How does an antibody grip a surface crowded with negative charge? This largely helical site on the nucleoid-associated protein BUCNMO_363 mixes aspartates and glutamates with nonpolar side chains and the occasional arginine. Covering a carboxylate takes away its water, a cost that new contacts must repay.

Target sequence: MFTKDKINNLMQQAQQMQDKMSQLQEEMAKIEVTGESGAGLVKVTINGIHNCKRVEIDQTLLEDDKEIIEDLATAAFNDAARRIAEEQKKRMSMLSTNTQIPTGFNFPFNF

Starting antibody Fv: VH: EVTLKESGPALVKPTQTLTLTCTFSGFSLSKRAVEPGWIRQPPGKALEWLANINSDDEKYYNPSLKNRLTISKDTSKNQVVLTMTNMDPVDTATYYCARLVAGLIPVWGQGTMVTVSS VL: DIQMTQSPSSLSASVGDRVTITCLASEDIDYDLAWYQQKPGKAPKLLIYAADILKSGVPSRFSGSGSGTDYTLTISSLQPEDFATYYCQQYRKIPYTFGGGTKVEIK

In silico complex, binder last:
Amino acid sequence: MFTKDKINNLMQQAQQMQDKMSQLQEEMAKIEVTGESGAGLVKVTINGIHNCKRVEIDQTLLEDDKEIIEDLATAAFNDAARRIAEEQKKRMSMLSTNTQIPTGFNFPFNF
Amino acid sequence: EVTLKESGPALVKPTQTLTLTCTFSGFSLSKRAVEPGWIRQPPGKALEWLANINSDDEKYYNPSLKNRLTISKDTSKNQVVLTMTNMDPVDTATYYCARLVAGLIPVWGQGTMVTVSS
Amino acid sequence: DIQMTQSPSSLSASVGDRVTITCLASEDIDYDLAWYQQKPGKAPKLLIYAADILKSGVPSRFSGSGSGTDYTLTISSLQPEDFATYYCQQYRKIPYTFGGGTKVEIK
């Protein structure tokens, strides 16, 4: 059974956690990663809130089949998505170390 | 549509040199995005990458066969040639021409069976 | 050289079965893994590249998964046309190397 003071302390911890989560999301918007495919023939740059910043296609690839370009673009995007997911996981882990977050809390960011 | 067609002898005697030619249709080998290559498959066994020419026009060979293989391209004929010296019965296989993209193999020829026997 | 260890070497299954084939790389290949299907007398056909991306026209019952050194091809509900030999291939480093193959046979 919780006392009124204990409930208030838990609510203050929850508010501090929410504030840090908001700061993390603002910081993630500034983080960029570049995914690649075909040994760099296609590169995709996205930020931590999944905005695509740039798609680069090697000029020699423009003379290729449309399907090959599409395949490499898919692989490059997925590579970028994996890199952002690792960055989110890393920063969430740092947050849980500092704030005593209950186990099982997941970063709610999805593609 | 890109198609690849292998040509060469079906039978080679031990110690002879195998020469295989692959003709590309629907795509020009003068374009650097094309990475022509060769893969082989002995009957009932796994695939083995042999050689390719990458987008930088550099040639790469399977190290276990390096001293026996030569790959070249003739852009005027839109052809890729593989030469393999000192053939042995263990080299009996289906030889596939292929188009690679950074090691991935999205396009394969139909293959040509080469038997090495006396 | 990166060795690719594929298992099982063969399996028997019925139409409708879920089939799982594994491929282990001797070192991290960072998603540079492809799956090919080969029917008797035919050239291999690319099914999956970058570990988990289906090539256009490949039925959705095929899926790939994995990371690092461990990769899996799954057929969620085997169809008659899926009886074939399947090969994994790493394309991270030269020499490009293939698994030993998995023959999927009708039970």

All structures here, and all verdicts on binding, are computed rather than measured. Binder residues carry H: for the heavy chain or L: for the light chain, and target residues have no prefix. Numbering runs sequentially along each chain. Each round modifies the working design, the best so far, and only improvements are kept.

Which label fits the framework replacement L:Y49→L: beneficial, detrimental or neutral?

Prediction: Beneficial. Tyrosine hydrogen-bonds to the side chain and backbone of D71, whereas leucine simply rests against it. Elsewhere, L:S56 gains packing and a backbone hydrogen bond with E67, and H:V101 leaves L72. The tyrosine's bonds appear dispensable, perhaps because they barely repay the water they displace. L:L49 joins the working design.

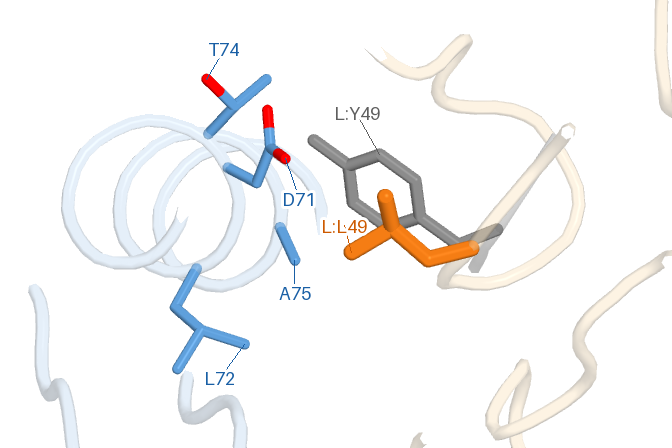
L:Y49→L beside D71, L72, T74 and A75, with the old side chain gray, the new one orange and target residues blue. Only one of the repeated predictions is pictured each time, with dashes for its possible hydrogen bonds; only those that persist from model to model count as bonds in the text.

Is binding lower or higher after H:R32→E in CDR-H1 and L:Y31→A in CDR-L1?

Prediction: Much lower. Beforehand, H:R32 makes a backbone hydrogen bond to E63 and L:Y31 lies against R82. The variant cannot be placed reliably on the target, so its contacts are unknown. Either adding an acid near E63 or removing the ring could be responsible.

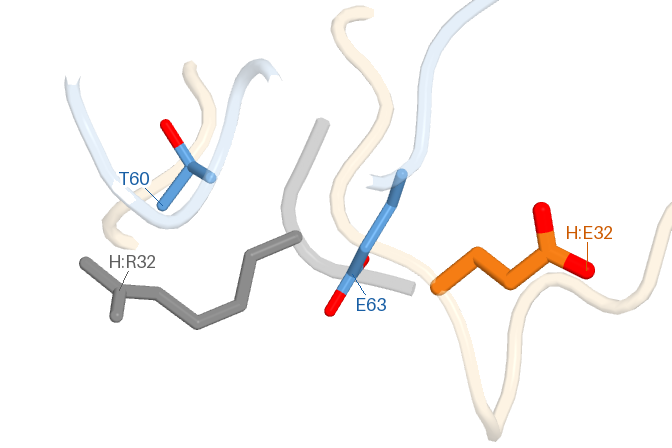
H:R32→E near T60 and E63, with the variant laid onto the earlier design's pose.

Does the H:V34→T variant bind less well than the working design?

Prediction: No, about as well. Neither side chain keeps a steady contact with the target from this CDR-H1 position, which may be why trading a methyl for a hydroxyl matters little.

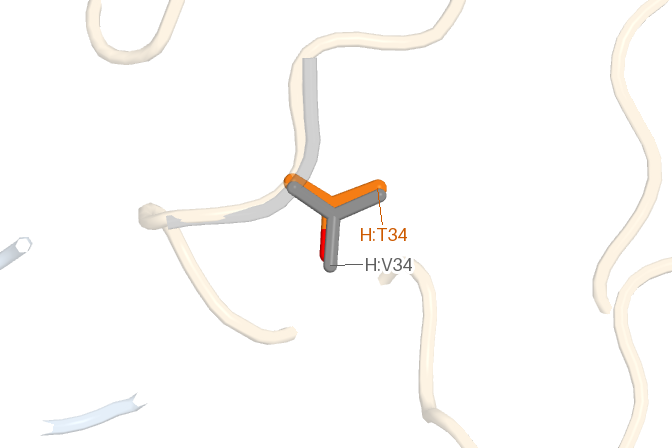
H:V34→T, with no target residue close enough to be drawn.

How does L:Y31→A alone stack up against the working design?

Prediction: Far behind it. The ring that lies against R82 is gone, and again no trustworthy bound arrangement emerges. This replacement is enough to cause a large predicted loss without H:R32→E, whose own effect remains unknown.

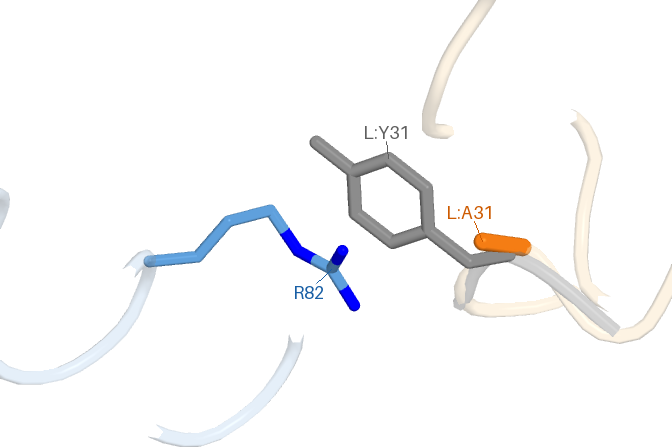
L:Y31→A beside target R82.

What happens to affinity when L:Y31→L and the CDR-L2 replacement L:S56→P are introduced together?

Prediction: Affinity falls sharply. Leucine still meets R82, but has no flat aromatic face to offer the arginine. Proline stays against E67 and loses serine's backbone hydrogen bond, consistent with its lack of an amide hydrogen. Either change could contribute.

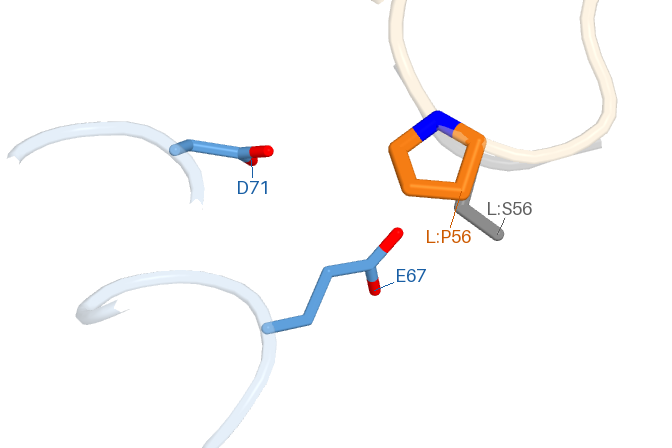
L:S56→P beside target E67 and D71.

Does a variant with H:P106→R and L:L49→F hold on to the target more tightly?

Prediction: Seemingly yes. In CDR-H3, arginine keeps proline's contact with I68 and adds a salt bridge to D71, while phenylalanine sits against D71 as leucine does. L:K55 gives up its bridge to D71, and L:S56 loses its bond and packing with E67. Arginine's long stem and positive tip plausibly suit this nonpolar and acidic patch, though neither replacement is tested alone. Both carry forward.

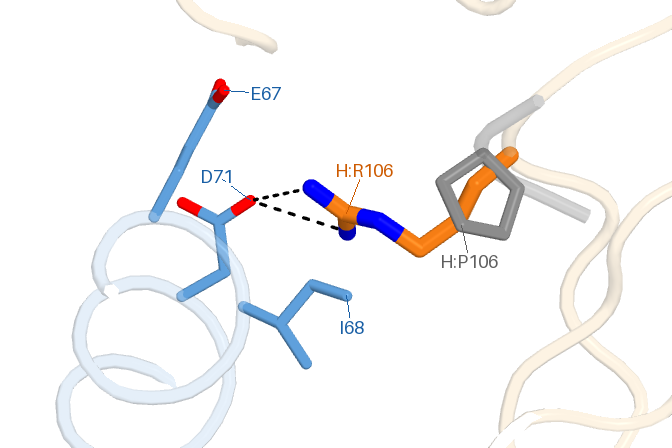
H:P106→R beside target E67, I68 and D71.

Is the pairing of H:V34→L and L:I53→L beneficial, detrimental or neutral?

Prediction: Neutral. H:L34 only grazes D64, as valine does, and L:L53 in CDR-L2 covers the same T74 and A75 as isoleucine. H:R106 gains a salt bridge to E67 without evident benefit. Neither replacement is kept.

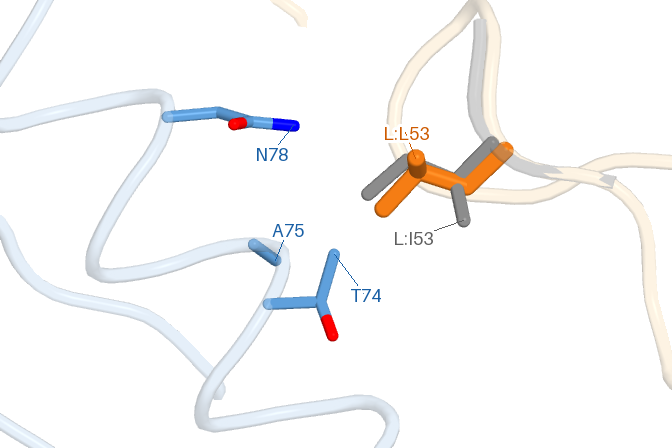
L:I53→L beside target T74, A75 and N78.

Is binding lower or higher after H:S55→E and L:I53→V?

Prediction: Lower. The CDR-H2 position has no lasting target contact as serine or glutamate, and L:V53 still touches T74 and A75. A like-charge encounter between L:D30 and D79 even disappears, so the contacts do not explain the loss. Extra negative charge or valine's smaller surface might.

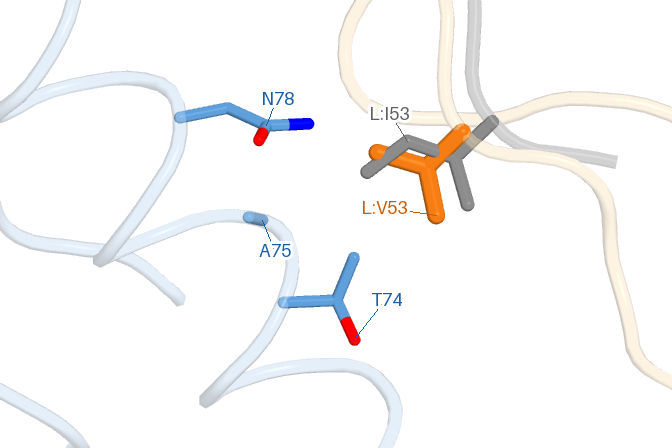
L:I53→V beside target T74, A75 and N78.

Does a variant with H:V101→M and L:I53→S bind less well than the working design?

Prediction: Yes, less well. Methionine preserves valine's contact with I68 from CDR-H3. Serine keeps A75 and hydrogen-bonds to N78 but lets go of T74, while H:A102 loses G38. Several apparent gains fail to compensate: L:F49 reaches A75, L:D52 bridges to R82, L:S56 meets E67, and L:D30 moves clear of D79. Reduced nonpolar cover at L:53 is a possible cause, but methionine may share the blame.

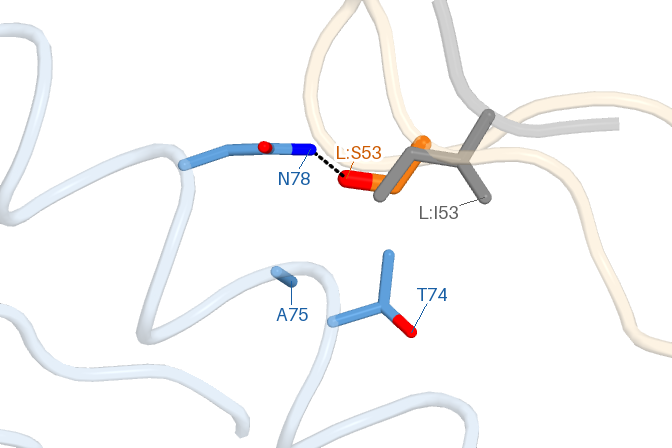
L:I53→S beside target T74, A75 and N78.

How does the H:V34→E variant compare with the working design on binding?

Prediction: Ahead of it. Where valine merely brushes D64, glutamate makes a backbone hydrogen bond to it and lies along I68. Neighbouring H:A33 gains contacts with L41 and L61. The new carboxylate sits near D64 and D65, so closer seating of the loop seems to outweigh charge repulsion. H:E34 enters the working design.

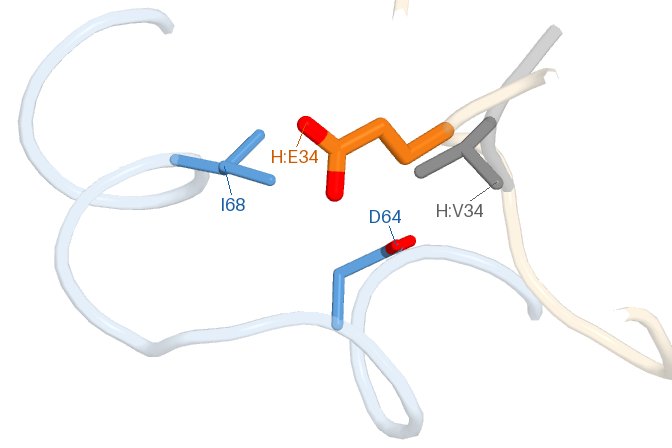
H:V34→E beside target D64 and I68.

What happens to affinity when L:Y31→D is introduced?

Prediction: Affinity falls. Aspartate forms a salt bridge with R82 in place of tyrosine's packing. An ion pair must compete with water, and here it is apparently worth less than a broad ring against the arginine.

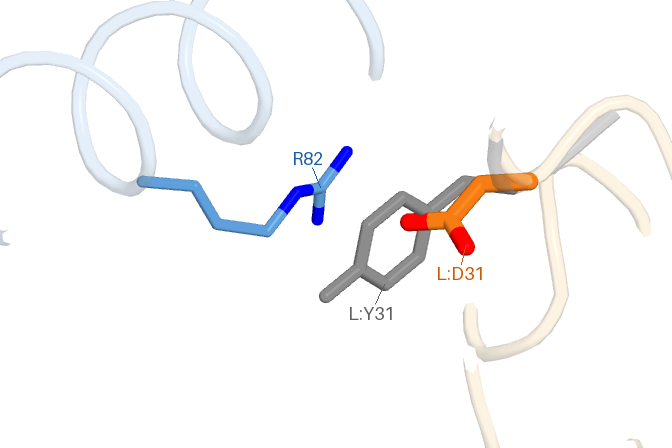
L:Y31→D beside target R82.

Does a variant with L:Y31→F and L:I53→Y grip the target more tightly?

Prediction: Seemingly not; its grip loosens. Phenylalanine retains the R82 contact. L:Y53 keeps T74 and both touches and hydrogen-bonds to D71, but leaves A75, and H:V101 comes off I68. These shifts suggest that the bulky ring at L:53 fits poorly, although this round cannot separate the replacements.

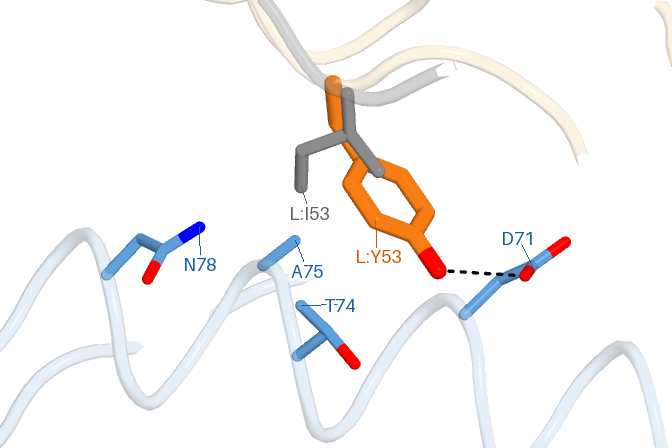
L:I53→Y beside target D71, T74, A75 and N78.

Is L:S56→Y best labelled beneficial, detrimental or neutral?

Prediction: Neutral. In the current working design, serine only skims E67, and tyrosine does likewise. The position seems peripheral enough to accommodate a ring without profiting from it, and serine stays.

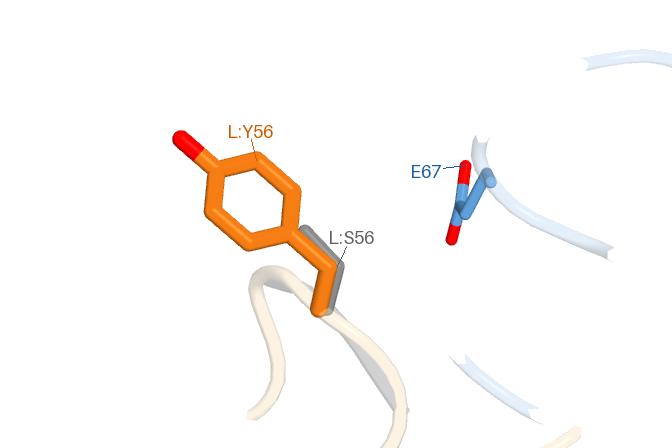
L:S56→Y beside target E67.

Is binding lower or higher after H:A33→Y?

Prediction: Lower. Alanine nestles against L41, T60 and L61, with a backbone hydrogen bond to D64. Tyrosine keeps that packing, extends it to D64 and I68, and also bonds to D64. However, H:R32 loses its bond to the E63 backbone and its salt bridge to D64, and H:E34 loses its backbone bond to D64. The larger side chain probably pushes its CDR-H1 neighbours out of position.

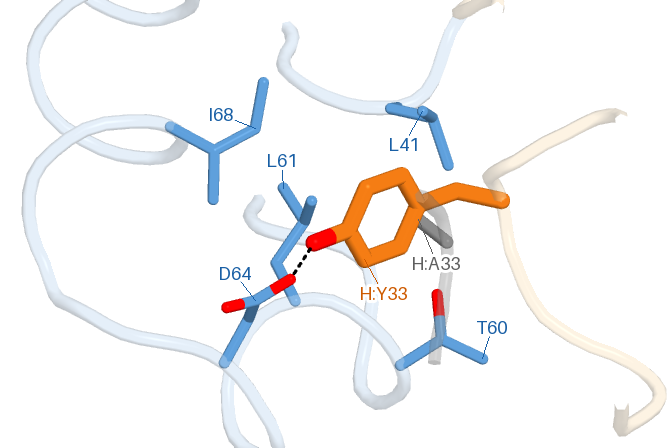
H:A33→Y among target L41, T60, L61, D64 and I68.

Does a variant with only L:I53→L bind less well than the working design?

Prediction: No, about equally well. Both isomers rest on T74 and A75, suggesting that nonpolar bulk matters more here than where the side chain branches. Isoleucine is retained.

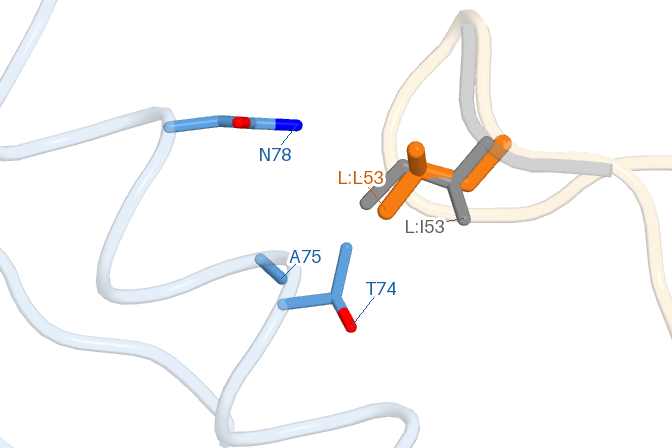
L:I53→L next to target T74, A75 and N78.

How does H:K31→N stack up against the working design?

Prediction: Roughly level. Lysine and asparagine both make only glancing contact with T60 and E63 from CDR-H1. The lysine has no salt bridge to lose, which may explain why its charge is expendable. The working design is unchanged.

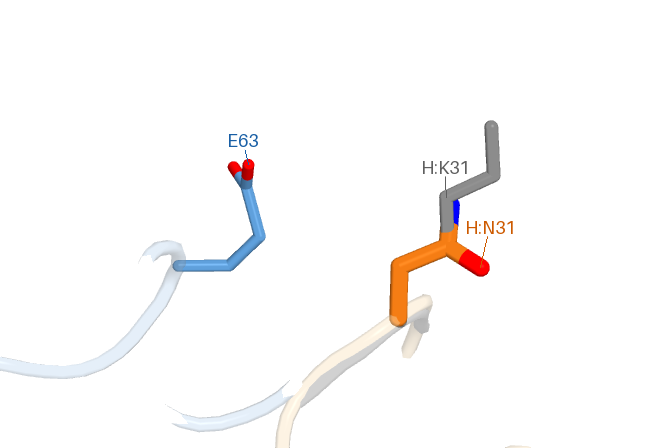
H:K31→N beside target E63.

What happens to affinity with H:A102→M and L:F49→M?

Prediction: Affinity falls. In CDR-H3, methionine adds A39 to alanine's contact with G38, and L:M49 stays against D71. These contacts leave the decline unexplained. Crowding at the target loop and the cost of ordering flexible side chains are both possibilities.

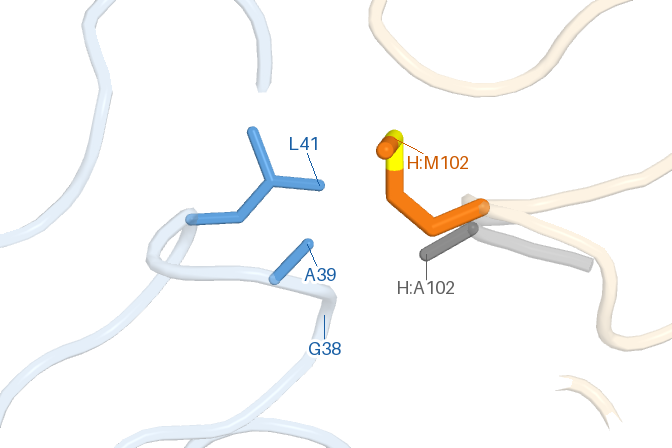
H:A102→M beside target G38, A39 and L41.

Does L:Y31→F alone make the binder hold on more tightly?

Prediction: Seemingly not; its grip stays similar. Either ring lies against R82, so the hydroxyl appears unnecessary. This also points to L:I53→Y as the likelier source of the loss when the two are combined. L:Y31 stays.

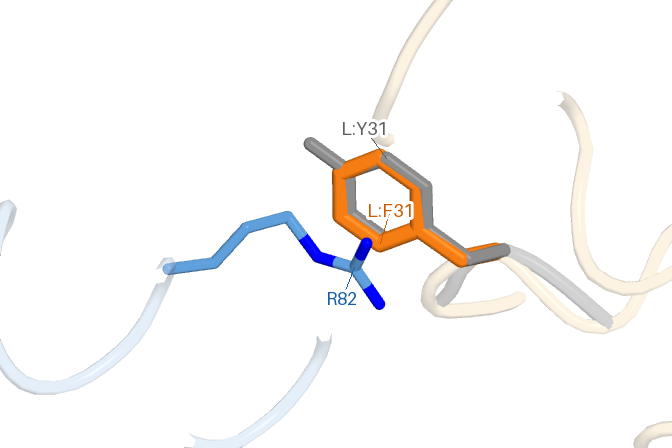
L:Y31→F beside target R82.

The best design overall carries H:V34→E, H:P106→R and L:Y49→F, and is predicted to bind far better than the start.

Its sequence: VH: EVTLKESGPALVKPTQTLTLTCTFSGFSLSKRAEEPGWIRQPPGKALEWLANINSDDEKYYNPSLKNRLTISKDTSKNQVVLTMTNMDPVDTATYYCARLVAGLIRVWGQGTMVTVSS VL: DIQMTQSPSSLSASVGDRVTITCLASEDIDYDLAWYQQKPGKAPKLLIFAADILKSGVPSRFSGSGSGTDYTLTISSLQPEDFATYYCQQYRKIPYTFGGGTKVEIK

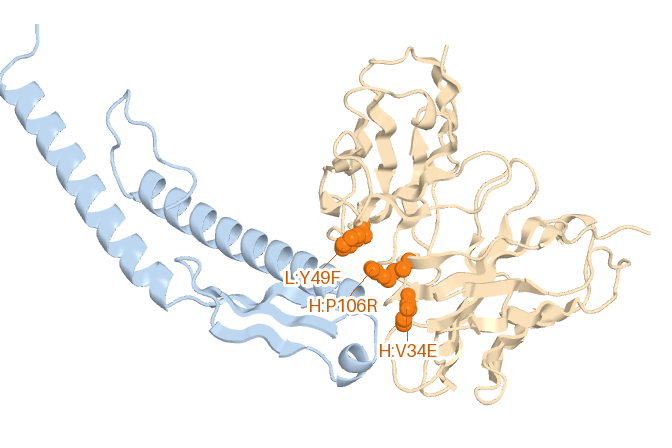
The whole final complex, with the target pale blue, the binder pale orange and side chains that differ from the start as orange spheres.

What does this target want from a binder? Along the acidic helix, the predictions favor positive charges that reach a partner, supported by nonpolar packing. H:R106 pairs with D71, L:K55 with E67 and H:R99 with D65, while H:V101 and H:R106 cover I68 and L:F49 lies against D71. They also favor a closely seated CDR-H1: H:R32 engaging E63 and D64, a small H:A33 against L41, T60 and L61, and H:E34 supplying a backbone bond and packing despite its charge.

On the light chain, the predictions favor an aromatic ring, tyrosine or phenylalanine, at L:31 against R82, and isoleucine or leucine at L:53 over T74 and A75. They argue against removing that ring, even for a salt bridge, and against a bulky ring at H:33. Smaller, polar or aromatic residues at L:53, and methionines at H:102 and L:49, also look unfavorable, though that evidence comes only from paired replacements.